The target is a dehydrogenase from Gammaproteobacteria.

Target sequence: MNDTEFHAEQMALLEAFNQRLQDYAAAPEGATLVELAQQFDALCANPETIMDDAPALVYRLLTIAPQFTEAFPRDLLWYLGQECLHFMPDEEIEMFTRLDEQRRAALGEGVEFNWLEARAAEKGLQ

Starting nanobody sequence: QVQLVESGGGLVQAGGSLRLSCAASRRSSDIIYFAWFRQAPGKEREFVAKIVRGSPVTTYGDSVKGRFTISRDNAEYLVYLQMDSLKPEDTAVYYCAAEVVDLSLSSSDLDEYWGQGTQVTVSS

The predicted pose of the binder on its target:
């Protein structure tokens, strides 16, 4: 799994979350998040700046609306890094770091790598 | 819950073509990628192709590059594998897989779902 493919999968996760945030903000109970939801929609529309801008925006969302902390995809939270790591325990950060090391090693050897299978193996008997 | 159903397998002569289809249940809109895998008798499962939803990004296994093409119809949750210039070594059961994120207000779960497989046999 090369970096371009891995990035595209993380961006698909972000868009899936963005769609959920839009649906929530469109309902009466989500009205306080309308401005943040608009900023997320704008974020997703700008792929060239997304990695620079997403960490601070996600951090603000999870600070204002902590009910989304577990709803935000954990793989993506790690991938964005920076301020997002505030919401992750050290052992989870280390797990994703090991997975990424395995992915890069497999890429360098020309070997197939399945992210979800490797993640399941790290979690053990969960 | 996502259900995946493959179709389009069969018997074809070497040098021929087949088109596989994979249909996902319409209840899931949070599919991250579709992928094709294959497994020949006595061999390990082999990656064939992947298409990331909402992106032009496609990935192919080395043994099928230039011969196979993955494509999608997002309106119908359908993915296709066009297999051209088929060889006897392409004989396998072909599996459709999808990565799905299940988002709730309190959780996000990433999981991979698999179809039952469709047999492709390439005769010499």
């Amino acid at each position: 799994m090369n970096d371009t493919e891995f990035h595209a999968e993380q961006m698909a996760l972000l868009e899936a979350f963005n769609q959920r945030l839009q649906d929530y903000a469109a309902a009466p109970e989500g009205a306080t998040l309308v401005e943040l939801a608009q900023q997320f929609d704008a974020l997703c529309a700008n792929p060239e700046t997304i990695m620079d801008d997403a960490p601070a925006l996600v951090y603000r969302l999870l600070t204002i609306a902590p009910q989304f902390t577990e709803a935000f995809p954990r793989d993506l939270l790690w991938y964005l890094g920076q301020e997002c790591l505030h919401f992750m325990p050290d052992e989870e950060i280390e797990m994703f770091t090991r997975l990424d090391e395995q992915r890069r090693a497999a890429l360098g050897e020309g070997v197939e790598f399945n992210w979800l299978e490797a993640r399941a193996a790290e979690k053990g008997l969960q | 819950q996502v259900q995946l159903v493959e179709s389009g397998g069969g018997l074809v002569q070497a040098g021929g073509s087949l088109r596989l289809s994979c249909a996902a249940s319409r209840r899931s809109s949070d599919i991250i990628y579709f992928a094709w895998f294959r497994q020949a008798p006595g061999k390990e499962r082999e990656f064939v192709a992947k298409i990331v939803r909402g992106s032009p990004v496609t990935t192919y296994g080395d043994s099928v590059k230039g011969r196979f093409t993955i494509s999608r119809d997002n309106a119908e949750y359908l993915v296709y594998l066009q297999m051209d210039s088929l060889k006897p070594e392409d004989t396998a059961v072909y599996y459709c897989a999808a990565e799905v994120v299940d988002l709730s207000l309190s959780s996000s779960d990433l999981d991979e779902y698999w179809g039952q497989g469709t047999q492709v046999t390439v005769s010499s």

Every structure and binding outcome here is a computer model's prediction, not a measurement.

Trial 1. The binder's Leu103, in the CDR3 loop, rests against the target's Ala16, Arg20 and Pro73. What does L103F do?

Result: The design is more likely to bind, by the model, and L103F is carried forward. Phe103 keeps those partners and adds target Phe17, so the larger ring probably fills this mostly nonpolar patch better. Nearby, binder Ser108 gains a hydrogen bond to the backbone of target Ala71, while binder Leu105 leaves target Phe68.

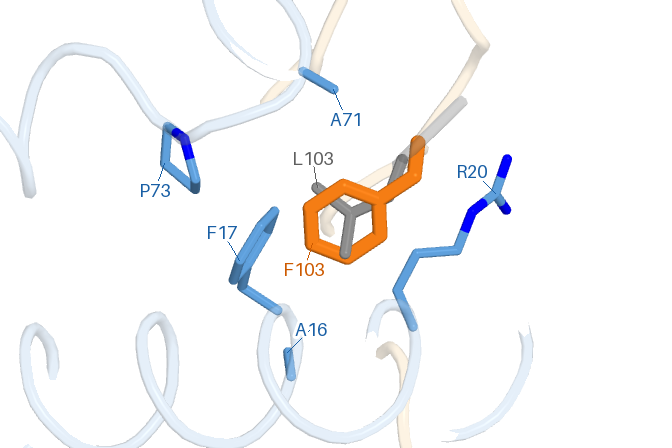
L103F, with the old side chain in gray, the new one in orange, and target Ala16, Phe17, Arg20 and Pro73 in blue. The close-ups each come from a single predicted structure, whose polar contacts are dashed; the discussion ignores those that don't recur across predictions.

Trial 2. Binder Glu99 touches target Leu116 and lies near the like-charged target Glu9. How does the shorter acid of E99D fare?

Result: By the model, binding is far less likely than for the best design so far, and no reliable pose emerges. Since the charge is unchanged, glutamate's extra reach may be what matters.

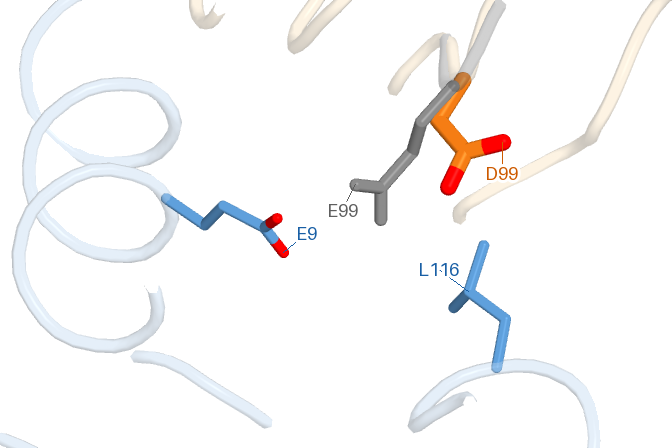
E99D with target Glu9 and Leu116.

Trial 3. Binder Ile32, in CDR1, sits against target Glu9, Ala12 and Leu13, while the binder's Glu112 grazes target Asn114 and Leu116. What follows from I32N with E112M?

Result: The model finds binding far less likely and cannot place the binder with confidence. A polar asparagine may suit the Ala12 and Leu13 surface poorly, though either change could be responsible.

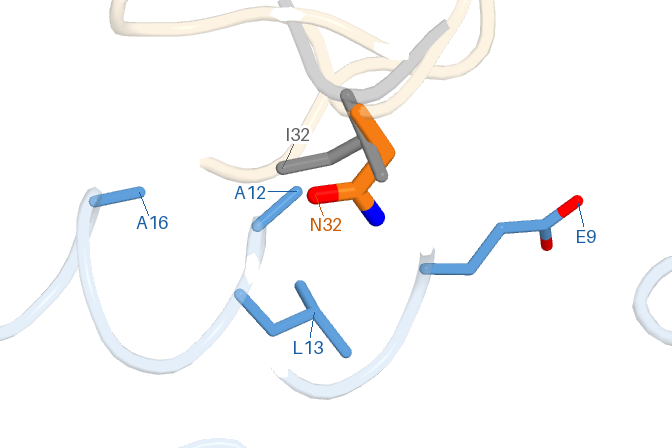
I32N, laid onto the earlier pose, with target Glu9, Ala12 and Leu13.

Trial 4. Binder Tyr33 leans on target Glu9. What if Y33R is paired with E112Y, at the binder position that grazes target Asn114 and Leu116?

Result: This pair is much less likely to bind, by the model, and has no dependable pose. Placing a positive charge near an acid does not guarantee a gain. Losing the ring at 33 may be costly, but E112Y could also be the cause.

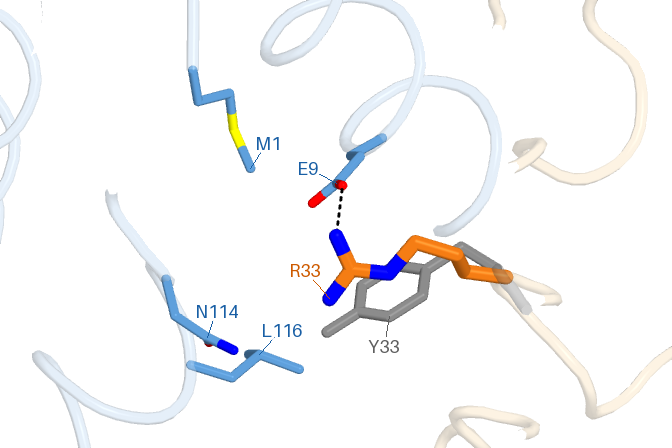
Y33R with target Met1, Glu9, Asn114 and Leu116.

Trial 5. I32V trims the binder side chain on target Glu9, Ala12 and Leu13, and S106N replaces a serine that brushes target Glu70. What happens?

Result: The modelled chance of binding is about the same, and neither change is kept. Val32 holds the same partners, suggesting that a smaller branched, nonpolar residue can serve here. Asn106 only skims target Glu70 and Ala71, and binder Ser29 picks up target Gln19.

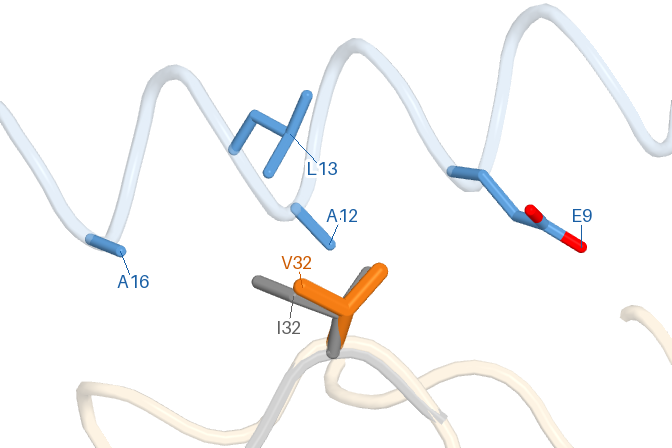
I32V with target Glu9, Ala12 and Leu13.

Trial 6. Binder Phe103 covers target Ala16, Phe17, Arg20 and Pro73, while binder Ser104 and Ser106 brush target Ala71 and Glu70, respectively. Binder Ser108 hydrogen-bonds to the backbone of both. How do F103M, S104N, S106I and S108K fare together?

Result: Binding becomes far less likely, by the model, with no trustworthy pose. Removing the ring at 103 or crowding the target backbone at 108 could explain it, but the effects cannot be separated.

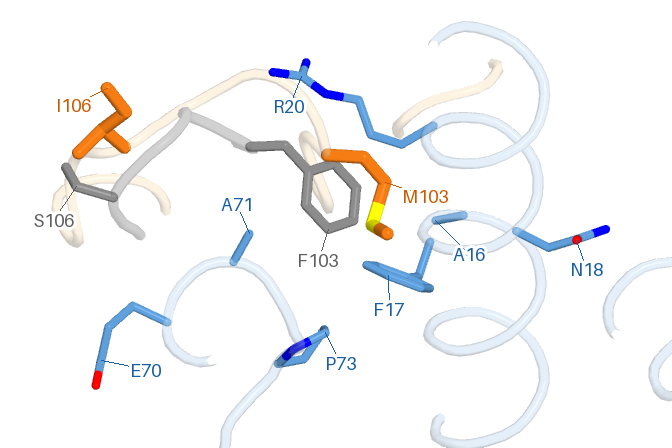
F103M and S106I, laid onto the earlier pose, with target Phe17, Arg20, Glu70 and Pro73.

Trial 7. Binder Tyr33 meets target Glu9, binder Ser107 and Ser108 lie along target Glu70 and Ala71, and binder Leu110 presses on target Leu13 and Leu116. What about Y33S, S107H, S108I and L110I?

Result: The model rates this variant far less likely to bind and gives it no secure position. Several close contacts are altered at once, so no single change can take the blame.

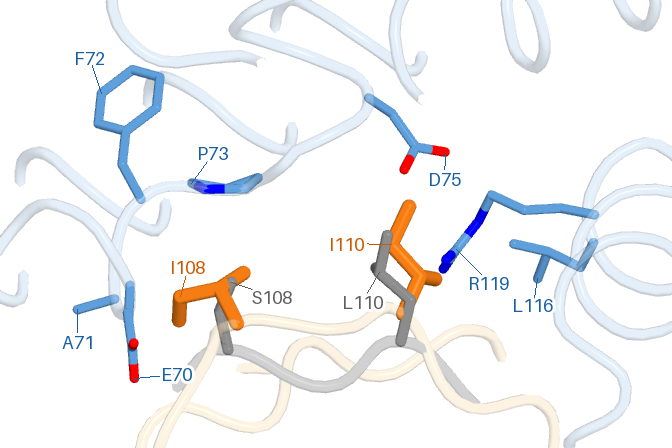
S108I and L110I with target Glu70, Ala71, Pro73 and Leu116.

Trial 8. Binder Leu105 has only glancing contact with target Gln67 and Ala71. What does L105I do?

Result: Binding is about as likely as before, by the model, and leucine stays. Ile105 makes the same faint contacts, so side-chain branching probably matters little here.

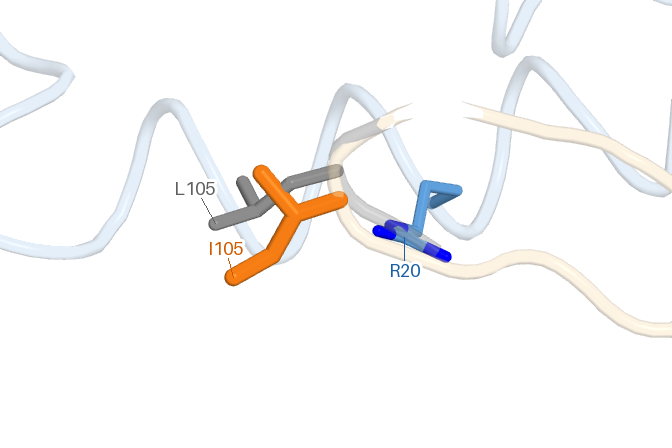
L105I with target Arg20.

Trial 9. Binder Ile32 and Phe103 lie along the target stretch from Glu9 to Arg20. Binder Val57 touches target Ala8, and binder Ser106 skims target Glu70. What comes of I32M, V57Y, F103E and S106N?

Result: The predicted chance of binding falls sharply, and the pose is uncertain. A charge at 103, beside target Ala16 and Phe17, is one plausible cause, though it is not tested alone.

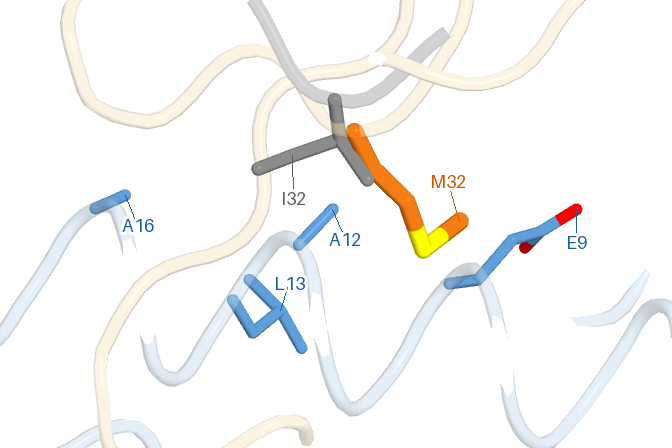
I32M, laid onto the earlier pose, with target Glu9, Ala12 and Leu13.

Trial 10. Binder Arg53, in CDR2, lightly touches target Ala12, Glu15 and Ala16, and binder Asp111 grazes target Leu116. How do R53S and D111E fare?

Result: The model judges binding more likely, and both changes join the best design so far. Ser53 just reaches Ala12, and Glu111 still grazes Leu116. These contacts do not explain the gain.

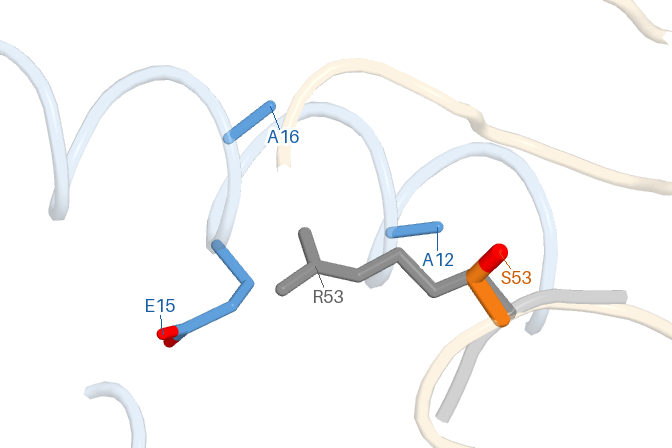
R53S with target Ala12, Glu15 and Ala16.

Trial 11. Binder Ser104 brushes target Arg20 and Ala71, and binder Asp109 forms a salt bridge with target Arg119. What is the effect of S104T with D109E?

Result: The likelihood of binding hardly moves in the model, and the pair is not kept. The Thr104 backbone hydrogen-bonds to Arg20, but the salt bridge goes, as do binder Ser108's backbone bond to target Glu70 and its packing against Ala71. Gains and losses may cancel.

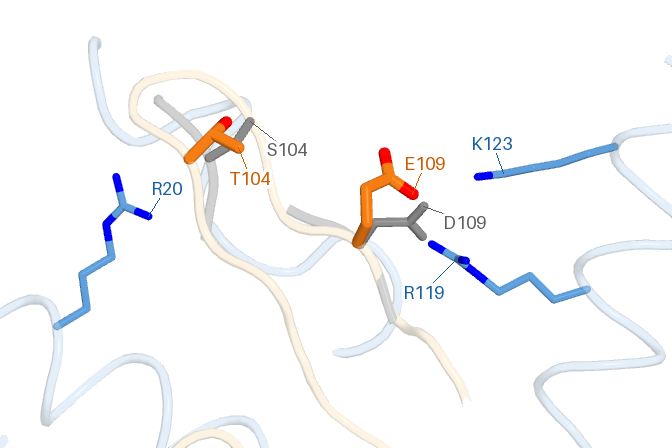
S104T and D109E with target Arg20, Arg119 and Lys123.

Trial 12. Binder Asp30, in CDR1, just reaches target Ala16. What happens when D30N removes its charge?

Result: The variant is about equally likely to bind, by the model, and is set aside. Asn30 has the same slight contact, so this charge appears unimportant.

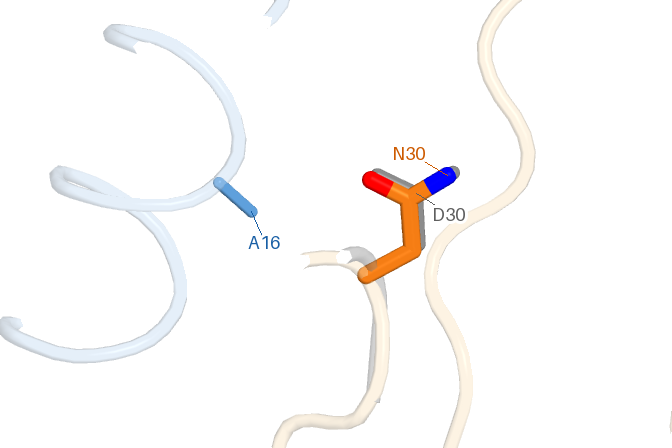
D30N with target Ala16.

Trial 13. Binder Leu110 nestles against target Leu13, Leu116 and Arg119. What does the larger ring of L110F do?

Result: It makes binding far less likely, by the model. Phe110 keeps the same neighbours and binder Val57 gains target Glu5, but binder Ser108 loses its hydrogen bond to target Ala71. The ring may be too bulky for this site, shifting the loop.

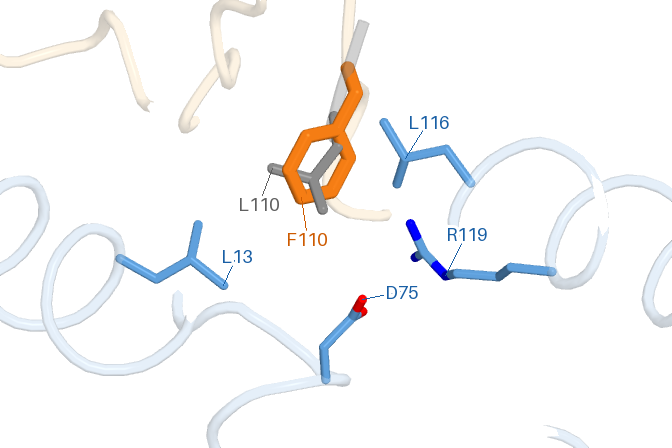
L110F with target Leu13, Asp75, Leu116 and Arg119.

Trial 14. Binder Ser55 grazes target Ala8, and binder Ser106 and Ser107 skim target Glu70. What if S55A, S106A and S107D accompany L110Y, which replaces the leucine on target Leu13, Leu116 and Arg119?

Result: The combination is much less likely to bind, according to the model. Tyr110 trades Arg119 for target Asp75, and the other new residues make faint contact at most. Binder Ser108 loses its backbone bond to Glu70, and binder Phe47 leaves target Glu112. As with L110F, a ring at 110 may distort the fit.

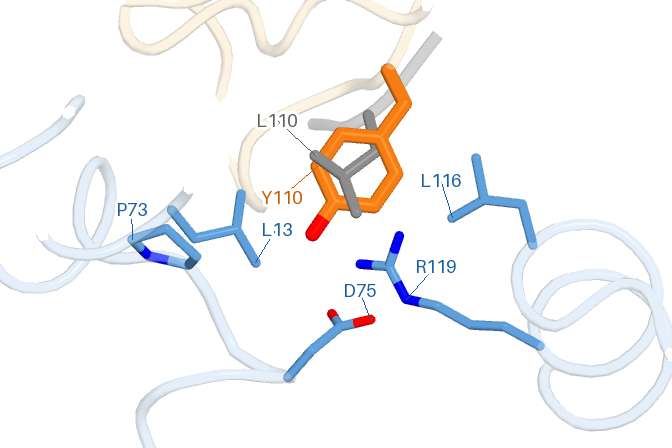
L110Y with target Leu13, Asp75, Leu116 and Arg119.

Trial 15. Binder Leu105 now brushes target Arg20, while binder Leu110 contacts target Leu13, Leu116 and Arg119. How do L105I and L110I, which alter shape but not size, fare?

Result: By the model, binding is less likely. Ile105 stays peripheral, and Ile110 keeps both leucines but loses Arg119. Because L105I alone made little difference earlier, the branching at 110 is the likelier cause.

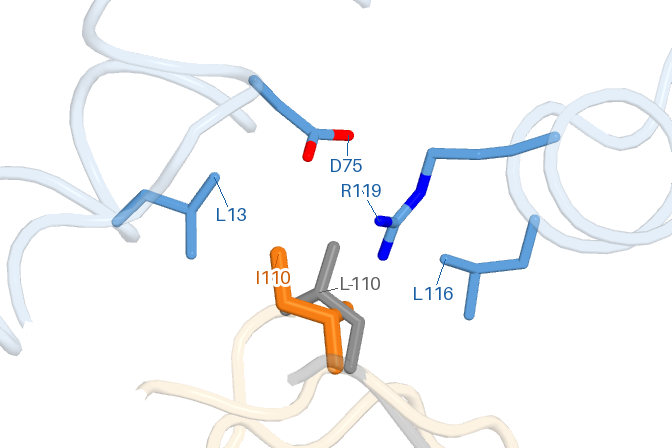
L110I with target Leu13, Leu116 and Arg119.

Trial 16. Binder Ser107 lightly touches target Glu70 and Ala71. What does the added methyl group of S107T do?

Result: The model sees binding as about equally likely, so serine remains. Thr107 makes the same light contacts, suggesting room to spare, and binder Val57 gains target Glu5.

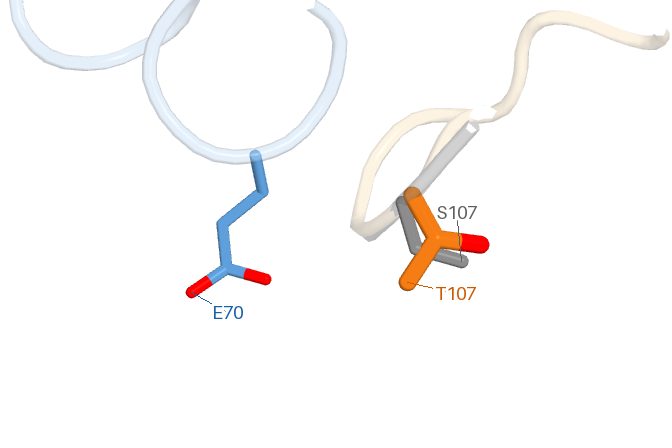
S107T with target Glu70.

Trial 17. Binder Val57 rests on target Ala8. Binder Phe103 lies against target Ala16, Phe17, Arg20 and Pro73, with a backbone hydrogen bond to Arg20. What follows from V57I and F103Y?

Result: This design is less likely to bind, by the model. Ile57 still meets Ala8, but Tyr103 keeps only its packing against Arg20, and binder Phe47 loses target Glu112. The added hydroxyl probably suits the nonpolar patch poorly, although V57I may contribute.

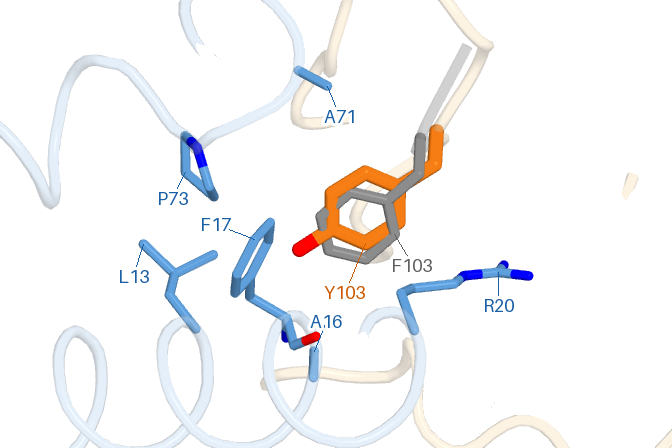
F103Y with target Ala16, Phe17, Arg20 and Pro73.

Trial 18. Binder Phe34 and Pro56 have no lasting contact with the target, while binder Ser104 and Leu105 graze target Arg20. What comes of F34M, P56G, S104T and L105G?

Result: Binding is more likely, by the model, and all four changes are kept. None of the new residues holds onto the target, but binder Ser106 gains a backbone-to-backbone hydrogen bond with target Ala71. A flexible glycine at 105 might let the loop settle closer, though no single change can be credited.

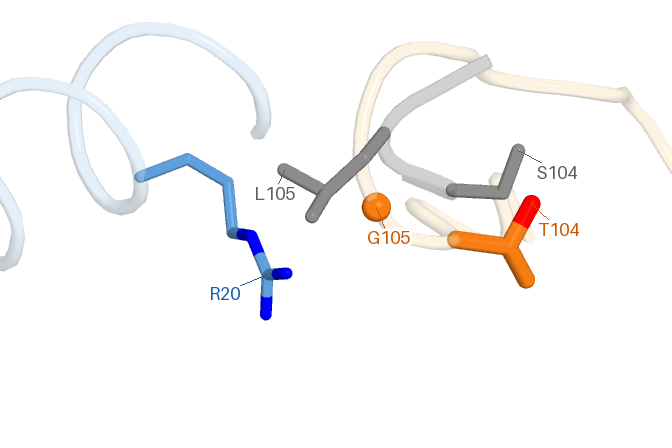
L105G and S104T with target Arg20.

The best design overall carries F34M, R53S, P56G, L103F, S104T, L105G and D111E. By the model, it is far more likely to bind than the starting nanobody, and its interface is predicted with confidence.

Final sequence: QVQLVESGGGLVQAGGSLRLSCAASRRSSDIIYMAWFRQAPGKEREFVAKIVSGSGVTTYGDSVKGRFTISRDNAEYLVYLQMDSLKPEDTAVYYCAAEVVDFTGSSSDLEEYWGQGTQVTVSS

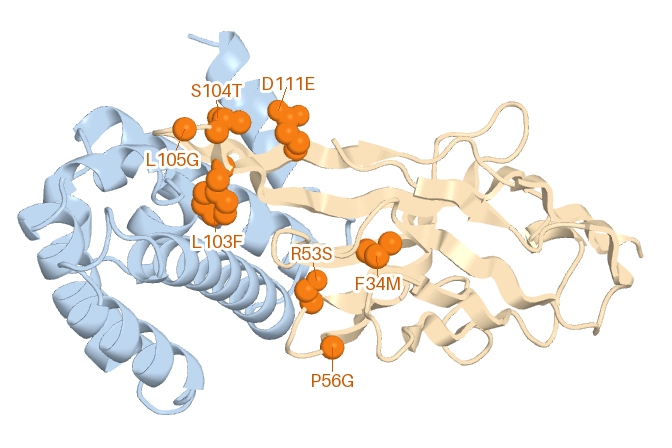
The final complex, with the target in pale blue, the binder in pale orange, and side chains that differ from the start as orange spheres.

Against this target, the predictions favor two nonpolar anchors in the binder's CDR3: phenylalanine at 103, on target Ala16, Phe17 and Arg20, and leucine at 110, on target Leu13 and Leu116. Between them, the best design uses the small Ser106 and Ser108 to hydrogen-bond to the target backbone at Glu70 and Ala71, and Asp109 to pair with target Arg119, a bridge that may be dispensable.

The predictions also favor glutamate at binder position 99 and accept either isoleucine or valine at 32. Binder Tyr33 stays on target Glu9. Binder Lys50 bridges target Glu5 and Glu9, and binder Thr59 hydrogen-bonds to that same Glu5, though neither is varied.

The clearest things to avoid, by the model, are aspartate at 99 and an aromatic ring at 110. Combined changes argue more tentatively against isoleucine at 110, polar groups at 103, bulk at 108 and loss of the ring at 33. Binder positions with little side-chain contact, such as 30, 53 and 104 to 107, offer the most room to explore.